Scientist: This site on a plasmid partitioning/stability family protein from Enterobacteriaceae combines hydrophobic helical surfaces with charged and polar side chains. How does a minibinder cover the greasy parts without stranding polar groups away from water?

The target sequence is: MSDENKSRRCSFELFPDERTGDKIADKLIANEKLKERGRFMRAMLVTGAAFAAIDKRLPLLISELLTENTTLDDINKVISSVISGSFSVENNL

The 64-residue starting binder is: MSPIELFREAARDIEDLLRNRPGEEEEDEDDESLGLAEKDTAARVTRFLRFMLRLNRSLAARLA

In silico complex, binder last:
């Protein structure tokens, strides 16, 4: 009987000096106690997974629009546009 | 798993994170943004977590 604990180790690198979102994420993670960092990262990842379940491009789109001035309304407008089908994801080359 | 269940699951984890933080007061209504230029890191994290909690709850309710 293998372990029923189907934990998955995920690893990735952040580049705080290259991307504003990575800088923000790095500071937020570093502020958590070591034992809470997993829960913090899992909550963020599950939120991203929920966005992906709506539309696979949402996690990246939201990650690219995040700034210190991003509001809940900004994010809700993007989500609502995708849900209603009024958001175009192609670039119209 | 549906997006509704995922948003609810994330919201639960965020509630736990907030419960473990000192009583930060993010009741300012002009505080609808991420507010990541906040005075120090602890206040910034609390504001961010409250923002994400509201986001997850709002979307779970809209999709329900």

Colleague: It brings two helices and their connecting loop against the site. We can compare each variant with the reference, the best design so far. All structures and changes in binding here are predictions, not measurements.

Scientist: What does F7Y do in the binder's first helix?

Colleague: Predicted binding is far weaker. Phe7 rests against the target's Ala50, Phe51 and Ile54, whereas the tyrosine variant cannot be placed reliably. The added hydroxyl may be costly to bury in that nonpolar patch.

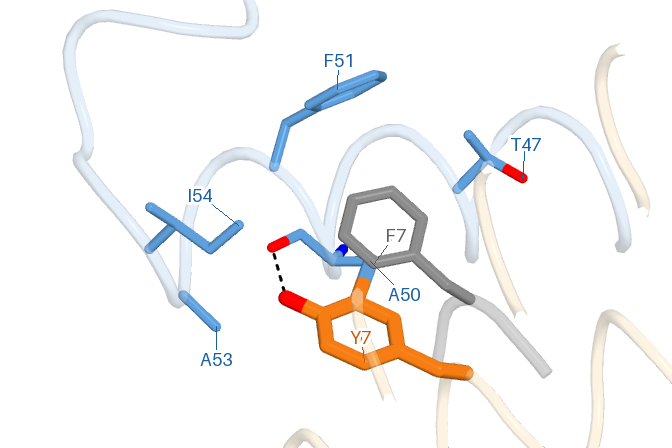
F7Y is shown with the old side chain gray, the new one orange and target residues, including Ala50, Phe51 and Ile54, blue. These views use one predicted model apiece and draw its polar contacts as dashes; the discussion ignores those that don't recur across predictions.

Scientist: And D16E, further along that helix?

Colleague: The calculation favors it, and it becomes the reference. Both side chains touch target Arg39, but only aspartate forms a salt bridge. Far away, binder Arg62 gains a hydrogen bond to the backbone of target Asn76. These contacts do not readily explain the gain.

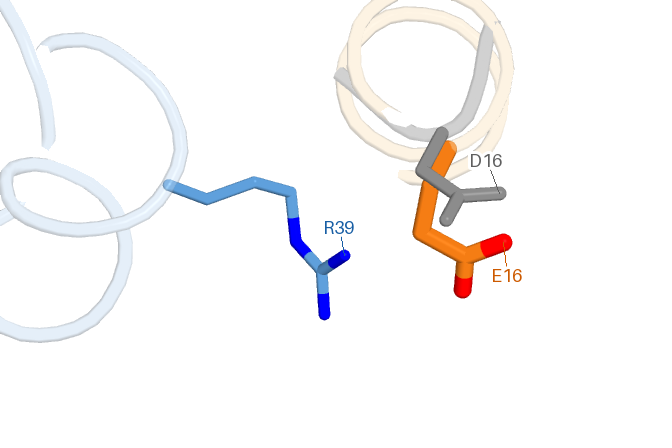
D16E is shown beside target Arg39.

Scientist: What about T41P+L59M in the second helix?

Colleague: The modelled interaction gets stronger, so both carry forward. Position 41 still meets target Asn31, and position 59 still meets target Phe51 and Ile79, while the bond to Asn76 disappears. Proline might steady the start of the helix, or flexible methionine might fit better, but neither can be credited alone.

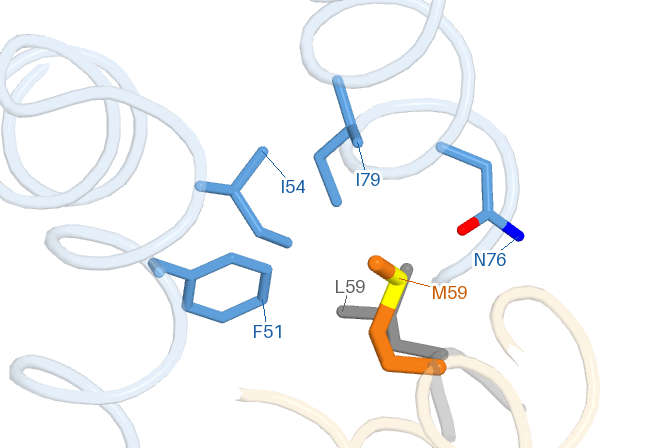
L59M is shown with target Phe51, Ile54, Asn76 and Ile79.

Scientist: How does S33A fare in the loop?

Colleague: Predicted binding is about the same, so serine stays. It only grazes the target loop from Glu68 to Thr71, and alanine settles against Asn69. The hydroxyl seems to contribute little.

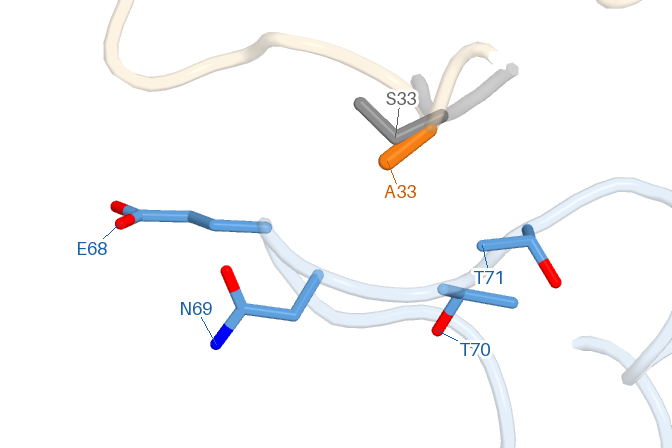
S33A is shown by target Glu68, Asn69, Thr70 and Thr71.

Scientist: What happens with N56H in the second helix?

Colleague: It is predicted to impair binding. Histidine keeps asparagine's contact and hydrogen bond with target Thr47, but binder Met52 loses touch with that threonine. The bulkier ring may disturb neighboring packing.

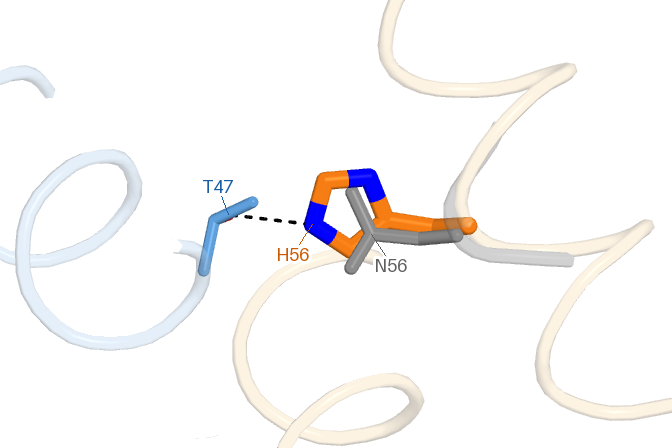
N56H is shown beside target Thr47.

Scientist: And N56L at the same position?

Colleague: The calculation disfavors it too, so Asn56 remains. Leucine touches target Thr47 without a hydrogen bond, and binder Met52 loses contact with target Met44 and Thr47. Since histidine keeps the bond and still fares worse, the fit around Met52 is a more plausible shared cause.

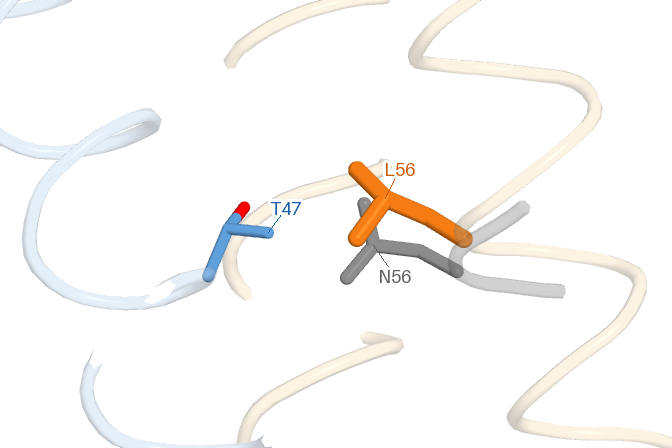
N56L is shown beside target Thr47.

Scientist: What does E32F do in the binder's loop?

Colleague: It leaves predicted binding essentially unchanged and is not kept. Glutamate skims target Thr70 to Leu72, while phenylalanine makes a backbone-to-backbone hydrogen bond with Leu72, which requires no aromatic ring. Added contacts elsewhere, with target Asn31 and Ser80, bring no net benefit.

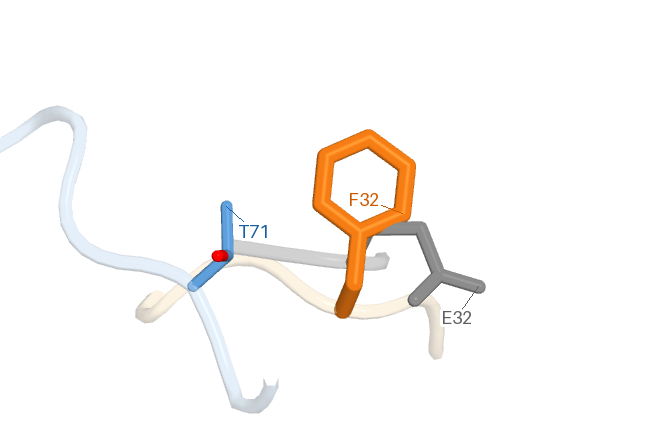
E32F is shown near target Thr71.

Scientist: How about V45I in the second helix?

Colleague: The modelled interaction holds steady, and the reference stands. Valine touches target Leu28, and isoleucine also reaches target Glu32 and Phe40. Extra contact need not help, perhaps because hydrocarbon offers a carboxylate no bonding partner.

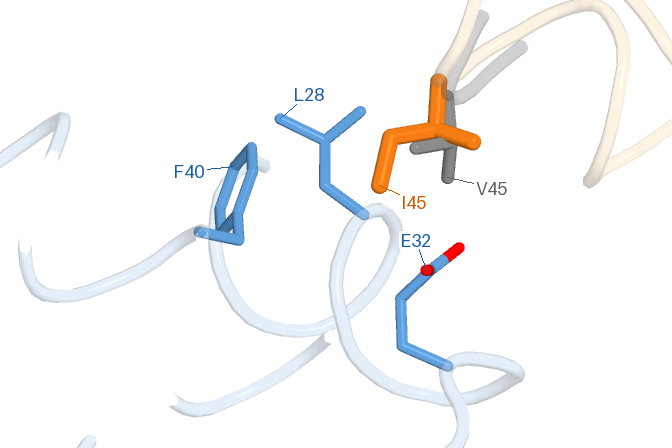
V45I is shown with target Leu28, Glu32 and Phe40.

Scientist: What comes of A37Y+R44Q, in the loop and second helix?

Colleague: The calculation is indifferent, so neither is retained. Ala37 brushes target Glu68, and tyrosine finds no lasting partner. Gln44 replaces arginine's glancing contacts with packing against target Leu28 and a hydrogen bond to target Asn31, yet the pair gains nothing overall.

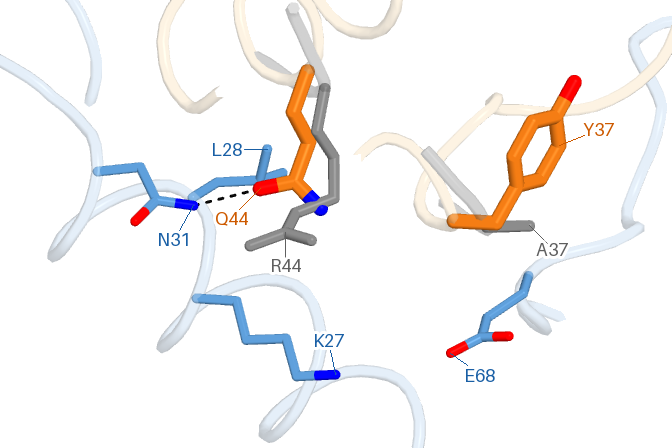
A37Y+R44Q is shown with target Lys27, Leu28, Asn31 and Glu68.

Scientist: And the charge reversal R12E in the first helix?

Colleague: Predicted binding hardly moves, and arginine stays. Neither side chain consistently reaches the target, which probably explains the tolerance.

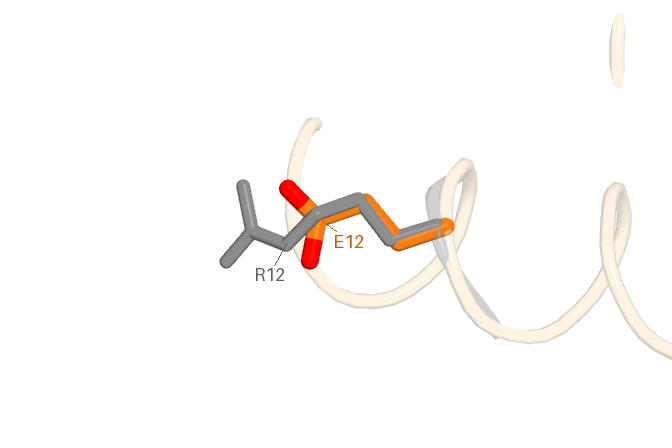
R12E is shown with no target residue close enough to draw.

Scientist: What does V45N do in the second helix?

Colleague: It is predicted to improve binding and joins the reference. Asparagine keeps valine's contact with target Leu28, touches target Asn31, and hydrogen-bonds to both the Leu28 backbone and target Glu32. Nearby, the backbone of binder Pro41 bonds to Asn31, binder Arg44 bonds to the backbone of target Lys27, and binder Ala37 meets target Glu68. Set beside the isoleucine trial, this suggests that matching polar groups matters more here than adding bulk.

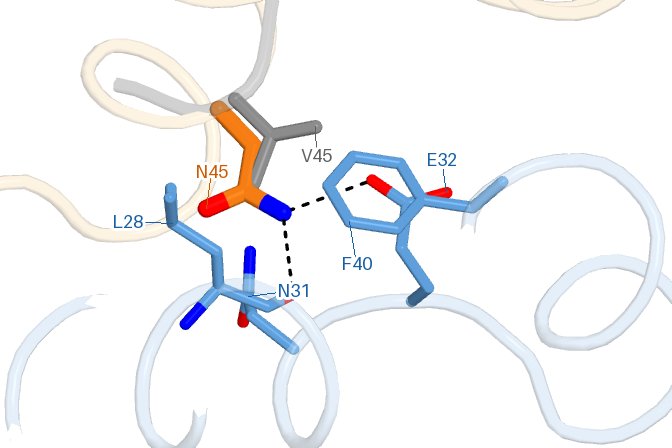
V45N is shown with target Leu28, Asn31, Glu32 and Phe40.

Scientist: What about R62N, near the binder's C-terminus?

Colleague: The modelled interaction is about as strong as before, so the reference holds. Arginine touches and hydrogen-bonds to target Ser80, while asparagine has no stable contact. Water may replace that bond at little cost.

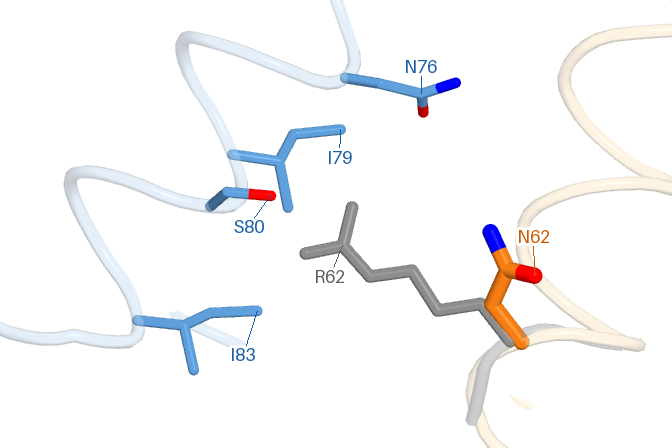
R62N is shown with target Asn76, Ile79, Ser80 and Ile83.

Scientist: How does M52W fare in the middle of the second helix?

Colleague: It is neutral in the calculation, and methionine stays. Tryptophan retains contact with target Met44 and Thr47, reaches target Leu66 and hydrogen-bonds to Thr47. However, binder Ile14 loses Met44 and binder Ala37 loses target Glu68, so gains and losses may cancel.

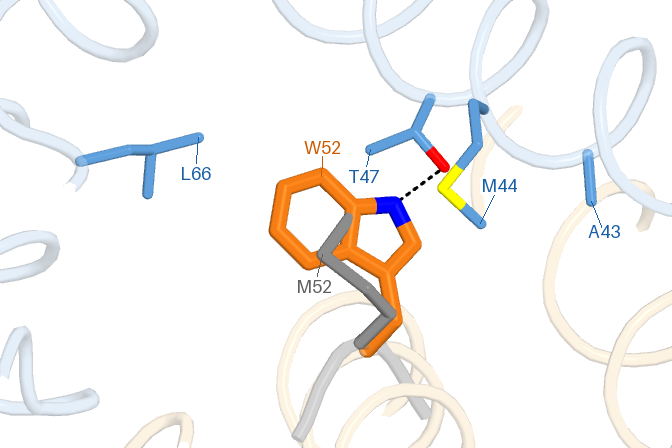
M52W is shown with target Ala43, Met44, Thr47 and Leu66.

Scientist: And A37H in the loop?

Colleague: Predicted binding is similar, so alanine remains. It sits against target Glu68, whereas histidine only skirts Glu68 and Asn69. That small contact appears dispensable.

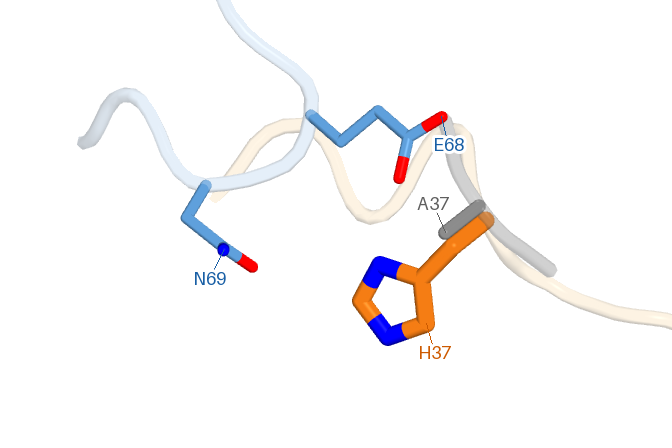
A37H is shown near target Glu68 and Asn69.

Scientist: What does G35S do nearby?

Colleague: The calculation shows no real preference, and glycine is retained. Both residues lie at the fringe of target Glu68, and binder Ala37 loses its contact there. The new hydroxyl apparently finds nothing useful to hold.

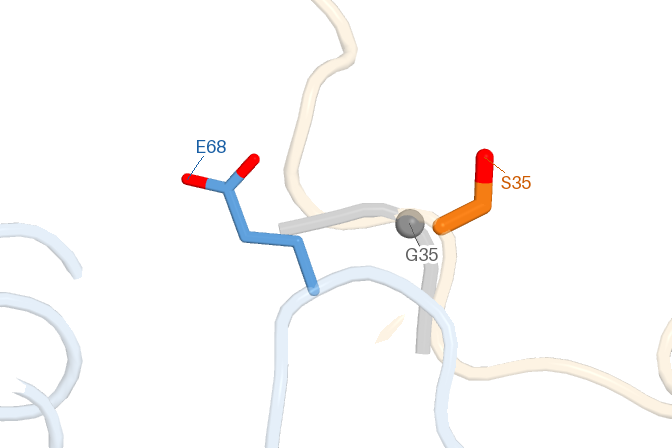
G35S is shown near target Glu68.

Scientist: What about combining R44Q+R62N in the second helix?

Colleague: The modelled interaction is little changed, so neither carries forward. Gln44 still touches target Leu28 but lacks arginine's bond to the Lys27 backbone, and Asn62 gives up target Ser80. Target Asn31 trades a hydrogen bond with binder Pro41 for one with Asn45, suggesting that this polar network can rearrange cheaply.

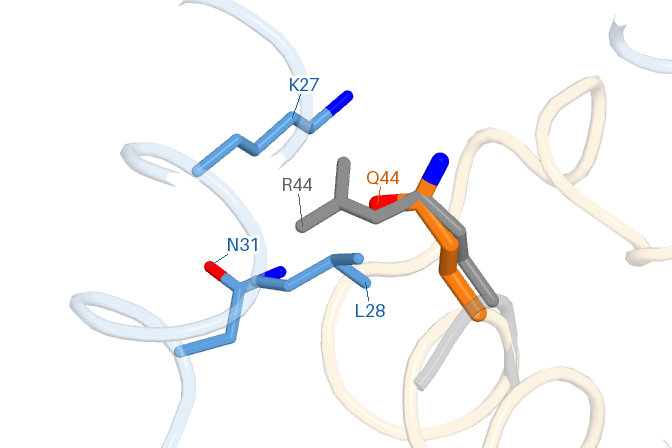
R44Q is shown with target Lys27, Leu28 and Asn31.

Scientist: And R62S on its own?

Colleague: Predicted binding stays level, and the reference is unchanged. Serine, like asparagine, loses arginine's contact and hydrogen bond with target Ser80, further evidence that they contribute little.

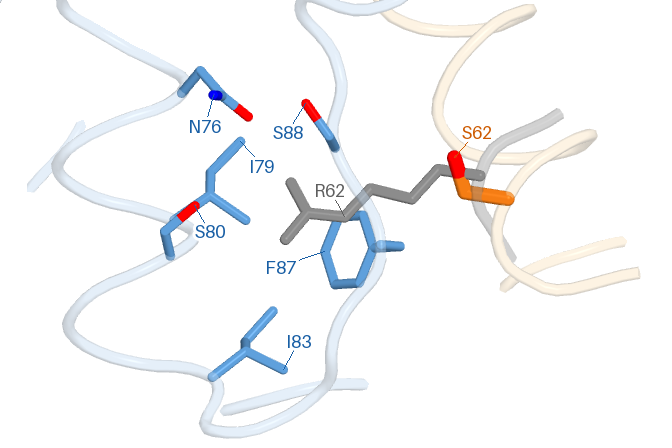
R62S is shown with target residues including Asn76, Ile79, Ser80 and Ile83.

Scientist: How does E32L+P41G fare, in the loop and second helix?

Colleague: The pair is neither favored nor disfavored by the calculation, and is set aside. Leucine, like glutamate, makes only marginal contact with target Thr70 to Leu72. Glycine preserves proline's backbone hydrogen bond to target Asn31, so that bond does not need the ring. Elsewhere, binder Asp13 gains contact with target Ala43, while binder Arg44 loses its bond to target Lys27.

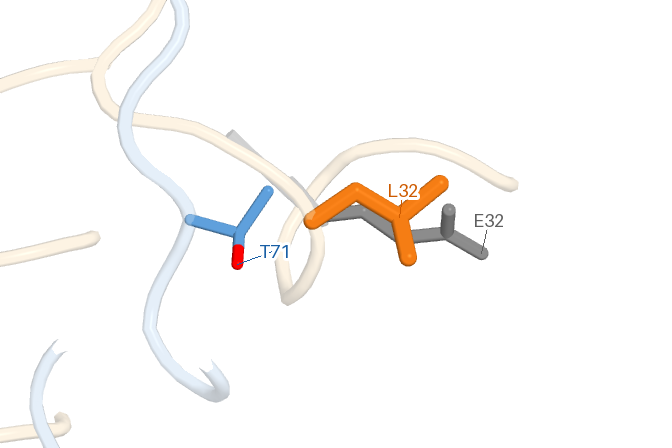
E32L is shown near target Thr71.

Scientist: What does F51A do in the binder's second helix?

Colleague: Predicted binding is far stronger, making this the reference. Phenylalanine lies against target Thr71, Leu72 and Ile75, while alanine touches only Leu72. Binder Leu34 gains contact with Leu72, giving up target Leu66 and a backbone hydrogen bond with target Thr70. On the first helix, Ala10 and Asp13 gain contacts with target Thr47 and Ala43, respectively. The ring may act as a wedge whose removal lets the binder seat better.

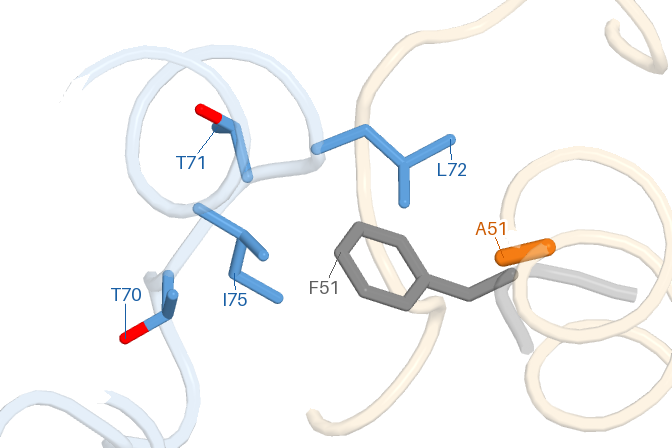
F51A is shown with target Thr70, Thr71, Leu72 and Ile75.

Scientist: Which design comes out best overall?

Colleague: The one carrying D16E+T41P+V45N+F51A+L59M. Its predicted binding is far stronger than the starting binder's, and its interface is modelled with confidence.

Its sequence is: MSPIELFREAARDIEELLRNRPGEEEEDEDDESLGLAEKDPAARNTRFLRAMLRLNRSMAARLA

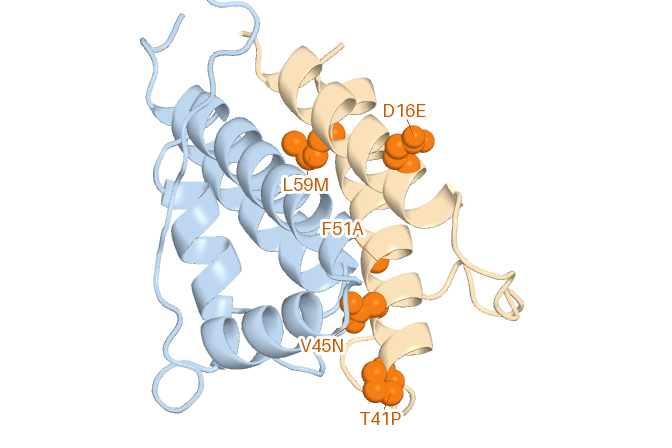
The final complex is shown with the target pale blue, the binder pale orange and the side chains that differ from the start as orange spheres.

Scientist: So what does this target want from a binder?

Colleague: The predictions favor a hydrophobic center with well-matched polar groups around it. Binder position 7 suits a nonpolar ring against target Ala50, Phe51 and Ile54. Binder Met52 covers target Met44 and Thr47, with tryptophan tolerated, and Met59 meets target Phe51 and Ile79, though its benefit is seen only together with Pro41. Binder Leu6, Ile14, Leu17, Phe48 and Leu49 add packing, and Asp13 forms salt bridges with target Arg39 and Arg42, but no substitution tests those positions.

The calculation prefers glutamate to aspartate at binder position 16, asparagine at 45 facing target Glu32 and the Leu28 backbone, asparagine at 56 beside target Thr47, and a small alanine at 51 against target Leu72. It argues against tyrosine at 7, histidine or leucine at 56, and phenylalanine at 51. The substitutions at binder positions 12, 32, 33, 35, 37, 44 and 62 make little predicted difference, even when they add contacts, so a side chain is best judged by how the whole interface fits around it.